# Nanobody side chains at the surface of a YbaB/EbfC protein

The target is a YbaB/EbfC family nucleoid-associated protein from candidate phyla bacteria.

Target sequence: MFDKIKDLYHLKKQASALQKELSETIIEVTSPDDLIKVEMSCDQKVKSIHIDASYLDPSRQENLELQLKNVLASALSQSQQVAANKMKEMGGLEGLMGGM

Starting nanobody, numbered sequentially along the chain: QVQLVESGGGSVQAGGSLRLSCAASGSISSFNSVGWFRQAPGKEREGVAALNVRDGRTYYADSVKGRFTVSLDNAKNTVYLQMNSLKPEDTALYYCAAILRNVRTRNPWIGYVYWGQGTQVTVSA

In silico complex, binder last:
Amino acid sequence: MFDKIKDLYHLKKQASALQKELSETIIEVTSPDDLIKVEMSCDQKVKSIHIDASYLDPSRQENLELQLKNVLASALSQSQQVAANKMKEMGGLEGLMGGM
Amino acid sequence: QVQLVESGGGSVQAGGSLRLSCAASGSISSFNSVGWFRQAPGKEREGVAALNVRDGRTYYADSVKGRFTVSLDNAKNTVYLQMNSLKPEDTALYYCAAILRNVRTRNPWIGYVYWGQGTQVTVSA
């Protein structure tokens, strides 16, 4: 029973280290034309968005919105894959996964 | 679509050697890194060895340092894991995995999103 309290403390330290590692792992996704670039950390925080000035033409608004949506969705999907795979390496610790 | 195929697993007595291969369907130059991971029944999957494709740097888990060597053959588009002085504790399912070039990390064990199906290594006492 008291061994589980020490195990919980150890698990909390592992979760904190995992969060730090994920926050330091960056996914970079660009649109096919290289004019839109998003960086997202694997703890799912957007770090930067770059949009080339050529997209600031009002006639290109609809294309900009579509491409940005696609780039963000790709970055989010890849960041989730990285996090999920790292959690599988940790043997699927349920308390740790639930705290994330 | 990137596909990774492991081969070279098998059964061996303690003290023996095995060489695992990881063949990639696409060019290895599209990766940042290739790594070897293992998972024994009831245990967490753990990183074993990794190779940064760009600069050739290698990384090893403490439990395998001096016994395992990861290497790349560019002509064959294949990454190898030479496993020497095998111990019963090395018994596991071994996976090859890759980090794409668009991922940046300083931790050699994180960022892997493409995985092979695994090859079994069994080391008997």

All structures and binding outcomes described here were computed, and none was measured.

## CDR1 and CDR3

Step 1 swapped S to A at binder position 33, a CDR1 site with no lasting target contact. Recognition of the target was predicted to be better, and the variant became the reference, the design to beat. A33 made no steady contact either, so the effect was probably indirect. Binder R45 gained a hydrogen bond to the backbone of target N85, and binder I110 replaced V113 in packing against target V82.

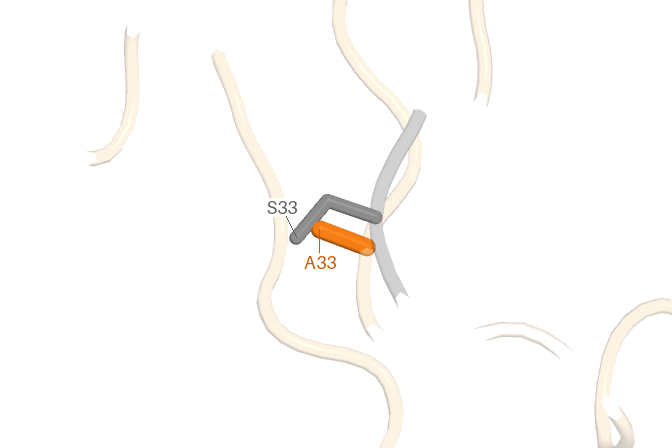
S to A at position 33, with the old side chain gray and the new one orange; target residues, blue in these close-ups, are too distant to appear. Throughout, dashed lines are the polar contacts of just the one model drawn; only those that persist from model to model count as bonds in the text.

Step 2 made two CDR3 swaps, V to I at position 103 and T to Y at position 105. V103 had packed against target I27, while T105 had touched and hydrogen-bonded to target T25. Affinity was estimated to be far lower than that of the reference, and both swaps were dropped. No reliable bound arrangement emerged. The bulky tyrosine may have crowded the loop, although the pair could not establish this.

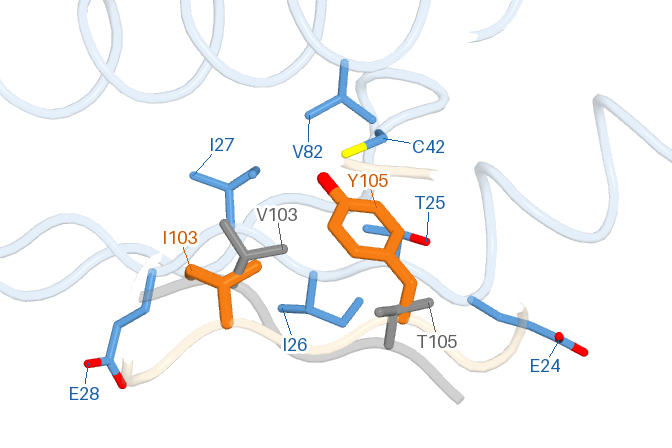
V to I at position 103 and T to Y at position 105, laid onto the reference pose near target T25, I26 and I27.

Step 3 swapped V to I at position 113 in CDR3, where valine only grazed Q81, V82 and N85 on a target helix. The swap appeared to improve predicted binding greatly and was kept. I113 packed against target Q78, Q81 and V82, and binder Y112 gained a backbone hydrogen bond to target N85, though binder I110 lost its packing on target V82. The extra carbon probably filled space that valine could not reach.

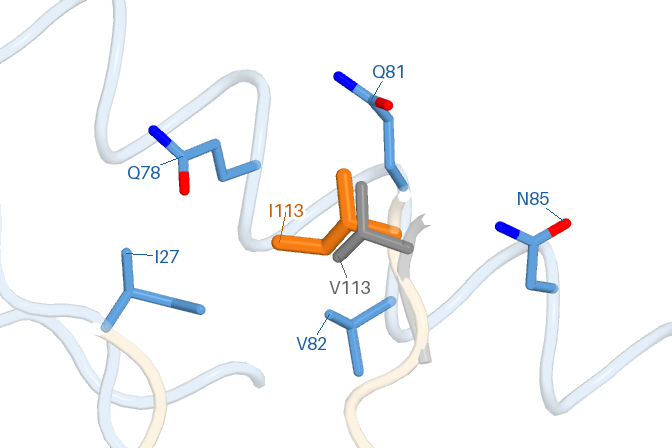
V to I at position 113, beside target Q78, Q81, V82 and N85.

## The middle of CDR3

Step 4 combined N to S at position 102 with W to N at position 109. N102 had paired backbone to backbone with target E28, on a strand, and made further hydrogen bonds to that backbone and to target Q78. W109 had only brushed target K86. According to the model, the pair likely diminished binding severely, and it was discarded. The binder could not be placed with confidence. Serine may have been too short for the asparagine's bonds, but either swap could have been responsible.

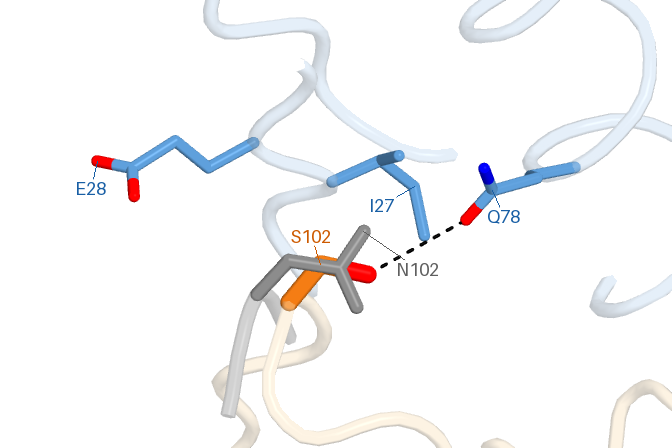
N to S at position 102, near target I27, E28 and Q78.

Step 5 swapped W to G at position 109 alone, removing the ring of the residue that brushed target K86. This left the predicted hold on the target far looser, and W109 stayed. No dependable pose was found. So faint a contact does not explain the loss; the large ring may have supported the shape of the loop.

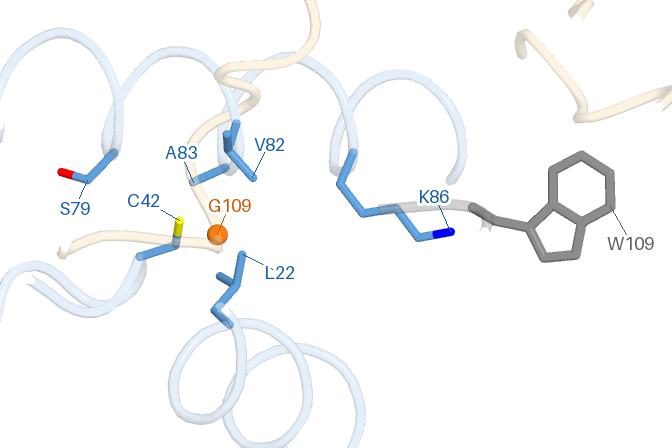
W to G at position 109, laid onto the reference pose near target L22, V82 and K86.

Step 6 paired V to I at position 103, against target I27, with T to P at position 105, where threonine hydrogen-bonded to target T25. Predicted recognition was better, and both swaps entered the reference. I103 still packed against target I27, while P105 made only glancing contact with target T25. Binder R104 gained a salt bridge to target E28, R106 packed on target E24, and W109 formed a backbone hydrogen bond to target K86. Binder N107 lost its contacts with target E21.

Proline may have stiffened the loop in a useful shape, but neither swap was tested alone. Since I103 was accommodated here, tyrosine became the likelier cause of the loss in step 2.

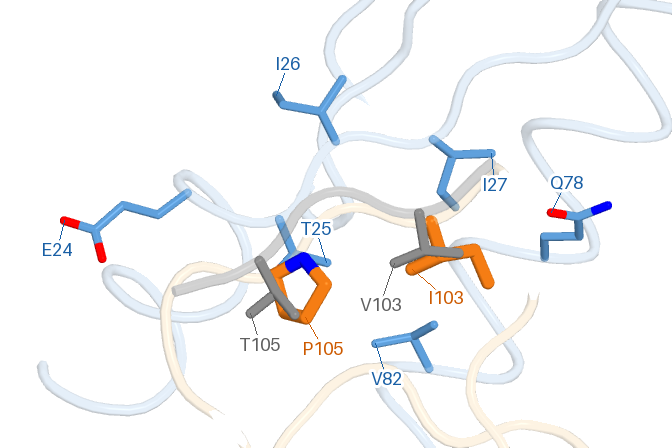
V to I at position 103 and T to P at position 105, beside target T25, I26 and I27.

Step 7 swapped I to G at position 103 and R to Q at position 104. I103 had rested on target I27. R104 had packed and paired its backbone with target I26 and formed salt bridges to target E28 and E39. Estimated affinity fell far below that of the reference, which was retained. The model found no convincing complex, plausibly because a hydrophobic contact and a positive charge disappeared together.

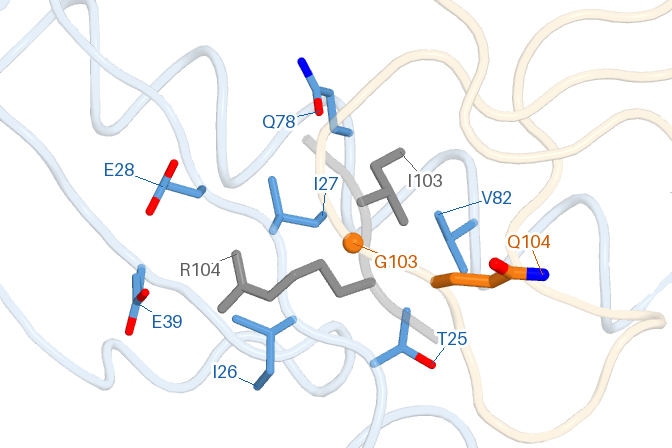
I to G at position 103 and R to Q at position 104, laid onto the reference pose near target I26, I27, E28 and E39.

## The helix-facing side of CDR3

Step 8 swapped I to L at position 113, where isoleucine packed against target Q81 and V82. The swap appeared to impair modelled binding greatly and was not kept. L113 touched the same two residues, but framework R45 lost its hydrogen bond to the backbone of target N85, and framework E44 lost its packing on target E89. Smaller shifts included binder N107 regaining its bond to target E21. Leucine branches farther from the backbone than isoleucine, which may have changed how the binder sat on the helix.

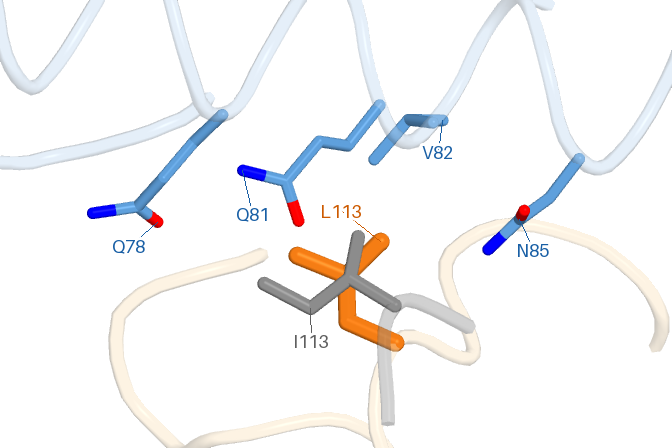
I to L at position 113, beside target Q78, Q81, V82 and N85.

Step 9 swapped Y to S at position 112, whose backbone hydrogen-bonded to target N85. The model indicated that binding was likely much diminished, so Y112 remained. No trustworthy pose resulted. Serine has the same backbone groups, so the contact alone does not account for this. The ring may have braced CDR3 within the nanobody.

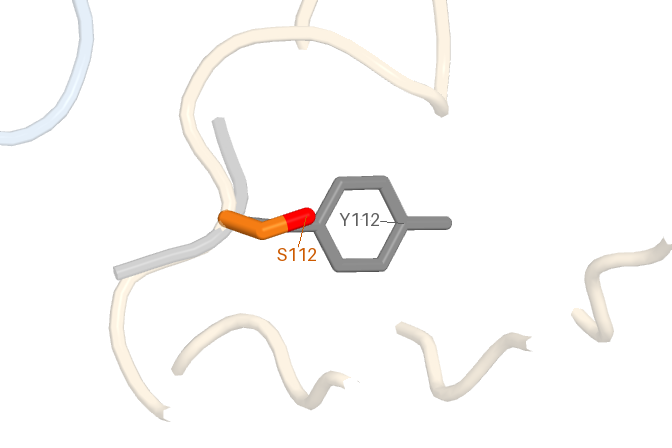
Y to S at position 112, laid onto the reference pose, with no target residue near enough to draw.

Step 10 combined R to G at position 106 with I to S at position 110. R106 had packed and formed a salt bridge with target E24, while I110 had nestled among target E21, L22, V82 and K86. The computed hold was far looser than that of the reference, and the pair was set aside. G106 paired its backbone with target E24, but S110 packed only on target E21. Framework F37 and E44 also lost their packing on target E89. The missing charge, the missing hydrophobic bulk, or both could explain the result.

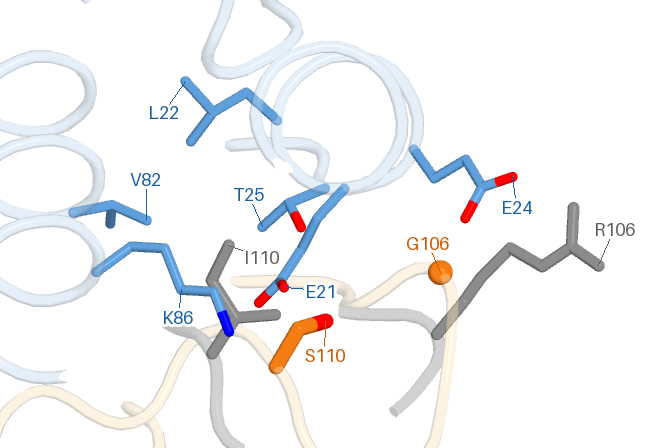
R to G at position 106 and I to S at position 110, near target E21, L22, E24, V82 and K86.

## The target's strand and its surroundings

Step 11 swapped I to T at position 103, the residue packed against target I27. Recognition was predicted to be much poorer, and I103 stayed. The variant had no well-defined pose. Threonine resembles the original valine in shape but carries a hydroxyl group, suggesting that this site needed a nonpolar surface.

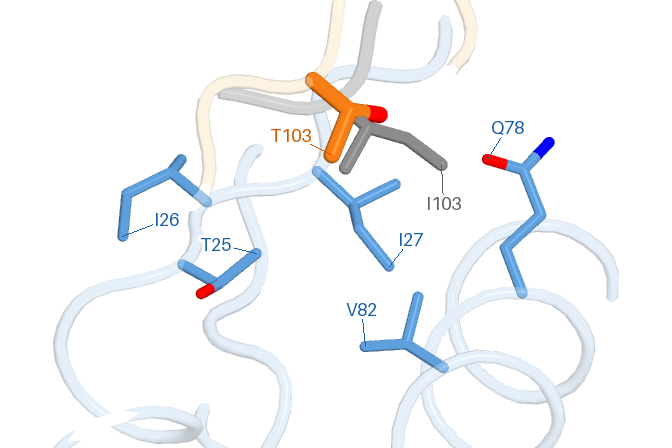
I to T at position 103, laid onto the reference pose near target I26, I27 and V82.

Step 12 swapped N to I at position 102 and W to K at position 109. N102 had hydrogen-bonded to target E28 and Q78, and the W109 backbone to target K86. Affinity was estimated to be far lower, leaving the reference unchanged. No reliable complex formed in the model. Isoleucine cannot make side-chain hydrogen bonds, and lysine may have been repelled by target K86, but their effects could not be separated.

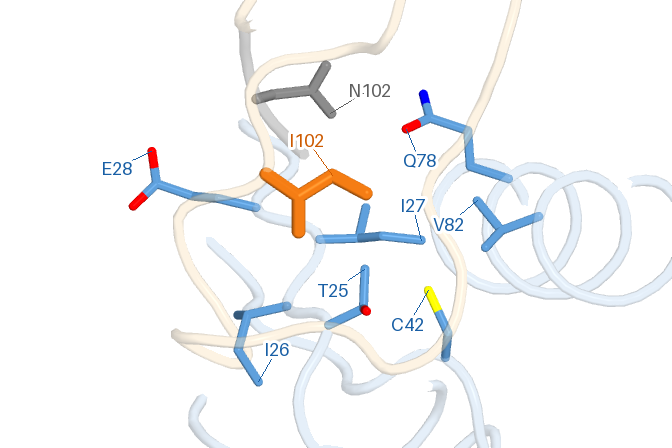
N to I at position 102, laid onto the reference pose near target I27, E28 and Q78.

Step 13 paired R to T at position 104 with I to Q at position 110. The arginine had bridged to target E28 and E39, and the isoleucine had packed around target L22 and V82. The pair appeared to weaken predicted binding sharply and was dropped. The binder's placement became uncertain, perhaps because it lost a charge at the strand and gained a polar group in a greasy patch.

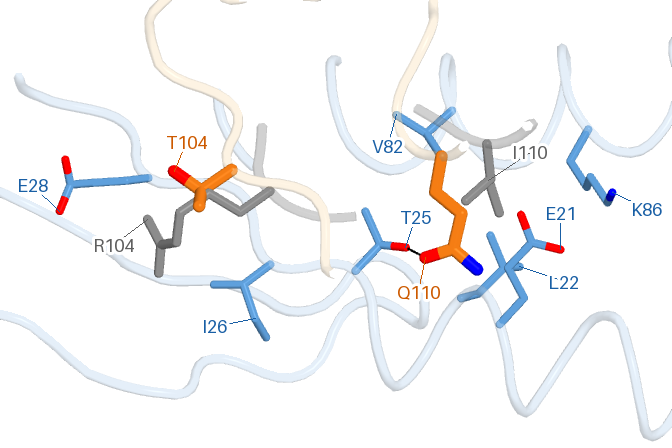
R to T at position 104 and I to Q at position 110, near target L22, I26, E28 and V82.

Step 14 swapped R to F at position 104 alone, again replacing the partner of target I26, E28 and E39. By the model's account, binding was likely greatly diminished, and R104 was retained. F104 kept the backbone pairing with target I26 and packed on target E28, but both salt bridges vanished. Together with the glutamine and threonine variants, this suggested that the acidic patch favored a long, positively charged side chain.

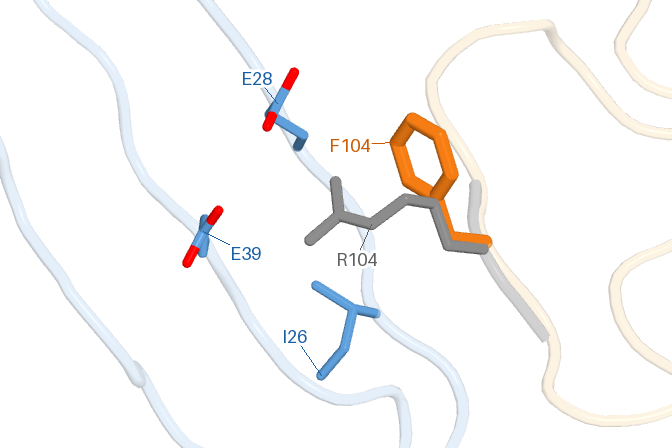
R to F at position 104, beside target I26, E28 and E39.

Step 15 swapped N to Q at position 102, lengthening the residue that hydrogen-bonded to target E28 and Q78. The predicted hold became far looser, so N102 stayed. The model could not settle on a pose. Glutamine keeps the amide but places it one carbon farther out, so both reach and chemistry probably mattered, consistent with the serine and isoleucine variants.

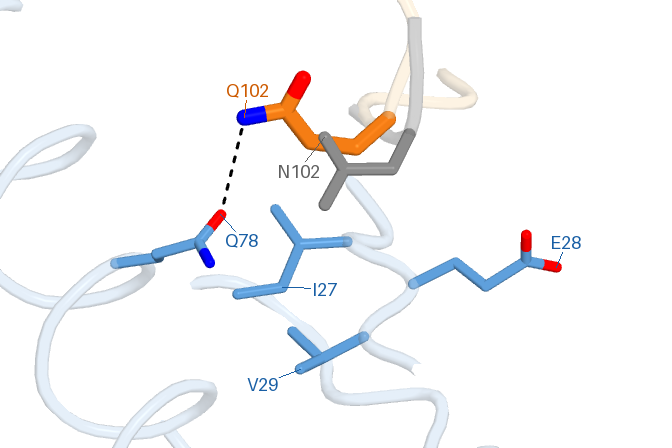
N to Q at position 102, near target I27, E28, V29 and Q78.

Step 16 swapped G to L at position 111, where glycine lightly touched target V82. Modelled recognition was far poorer, and the swap was rejected. No credible pose remained. Leucine may have found no room against the helix, or the loop may have needed backbone angles that favor glycine.

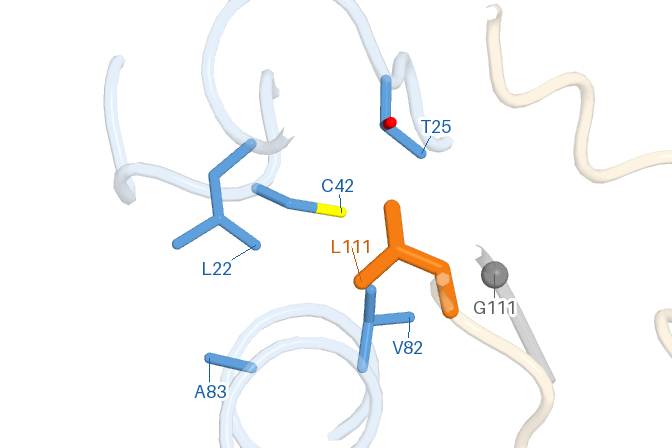
G to L at position 111, laid onto the reference pose near target L22, V82 and A83.

## What the target asks of a binder

The best design was the reference from step 6, carrying S to A at position 33, V to I at positions 103 and 113, and T to P at position 105. It was predicted to bind far better than the starting nanobody, with a confidently modelled interface.

Final sequence: QVQLVESGGGSVQAGGSLRLSCAASGSISSFNAVGWFRQAPGKEREGVAALNVRDGRTYYADSVKGRFTVSLDNAKNTVYLQMNSLKPEDTALYYCAAILRNIRPRNPWIGYIYWGQGTQVTVSA

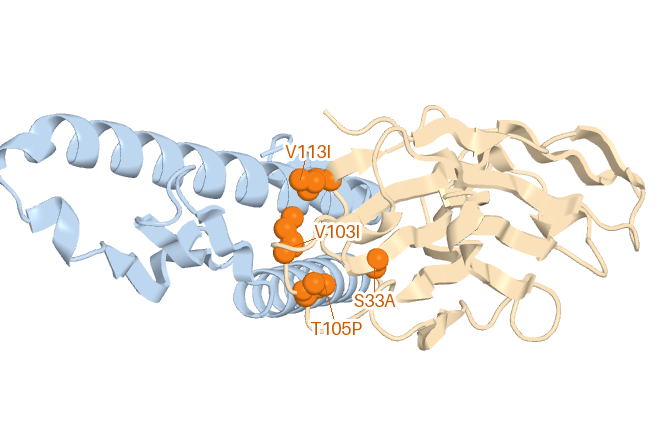
The final complex, with the target pale blue, the binder pale orange and the side chains that differ from the start shown as orange spheres.

Along the target's strand, the predictions favored backbone pairing supported by three binder side chains: a short amide at N102 for target E28 and Q78, a nonpolar group at I103 for target I27, and a positive charge at R104 for target E28 and E39. Against the helices, they favored isoleucine at position 113, on target Q81 and V82. Binder I110 near target L22 and V82, and R106 at target E24, also looked worth keeping, though neither was changed alone. Framework F37, E44, R45 and W115 completed the interface along target N85 to G91.

The predictions also favored keeping W109, G111 and Y112, possibly for the shape of the loop. They argued against a neutral residue at position 104, a polar one at 103, added bulk at 111 and probably 105, and small replacements for the aromatic rings at 109 and 112. Even close substitutes, glutamine at 102 and leucine at 113, were strongly disfavored.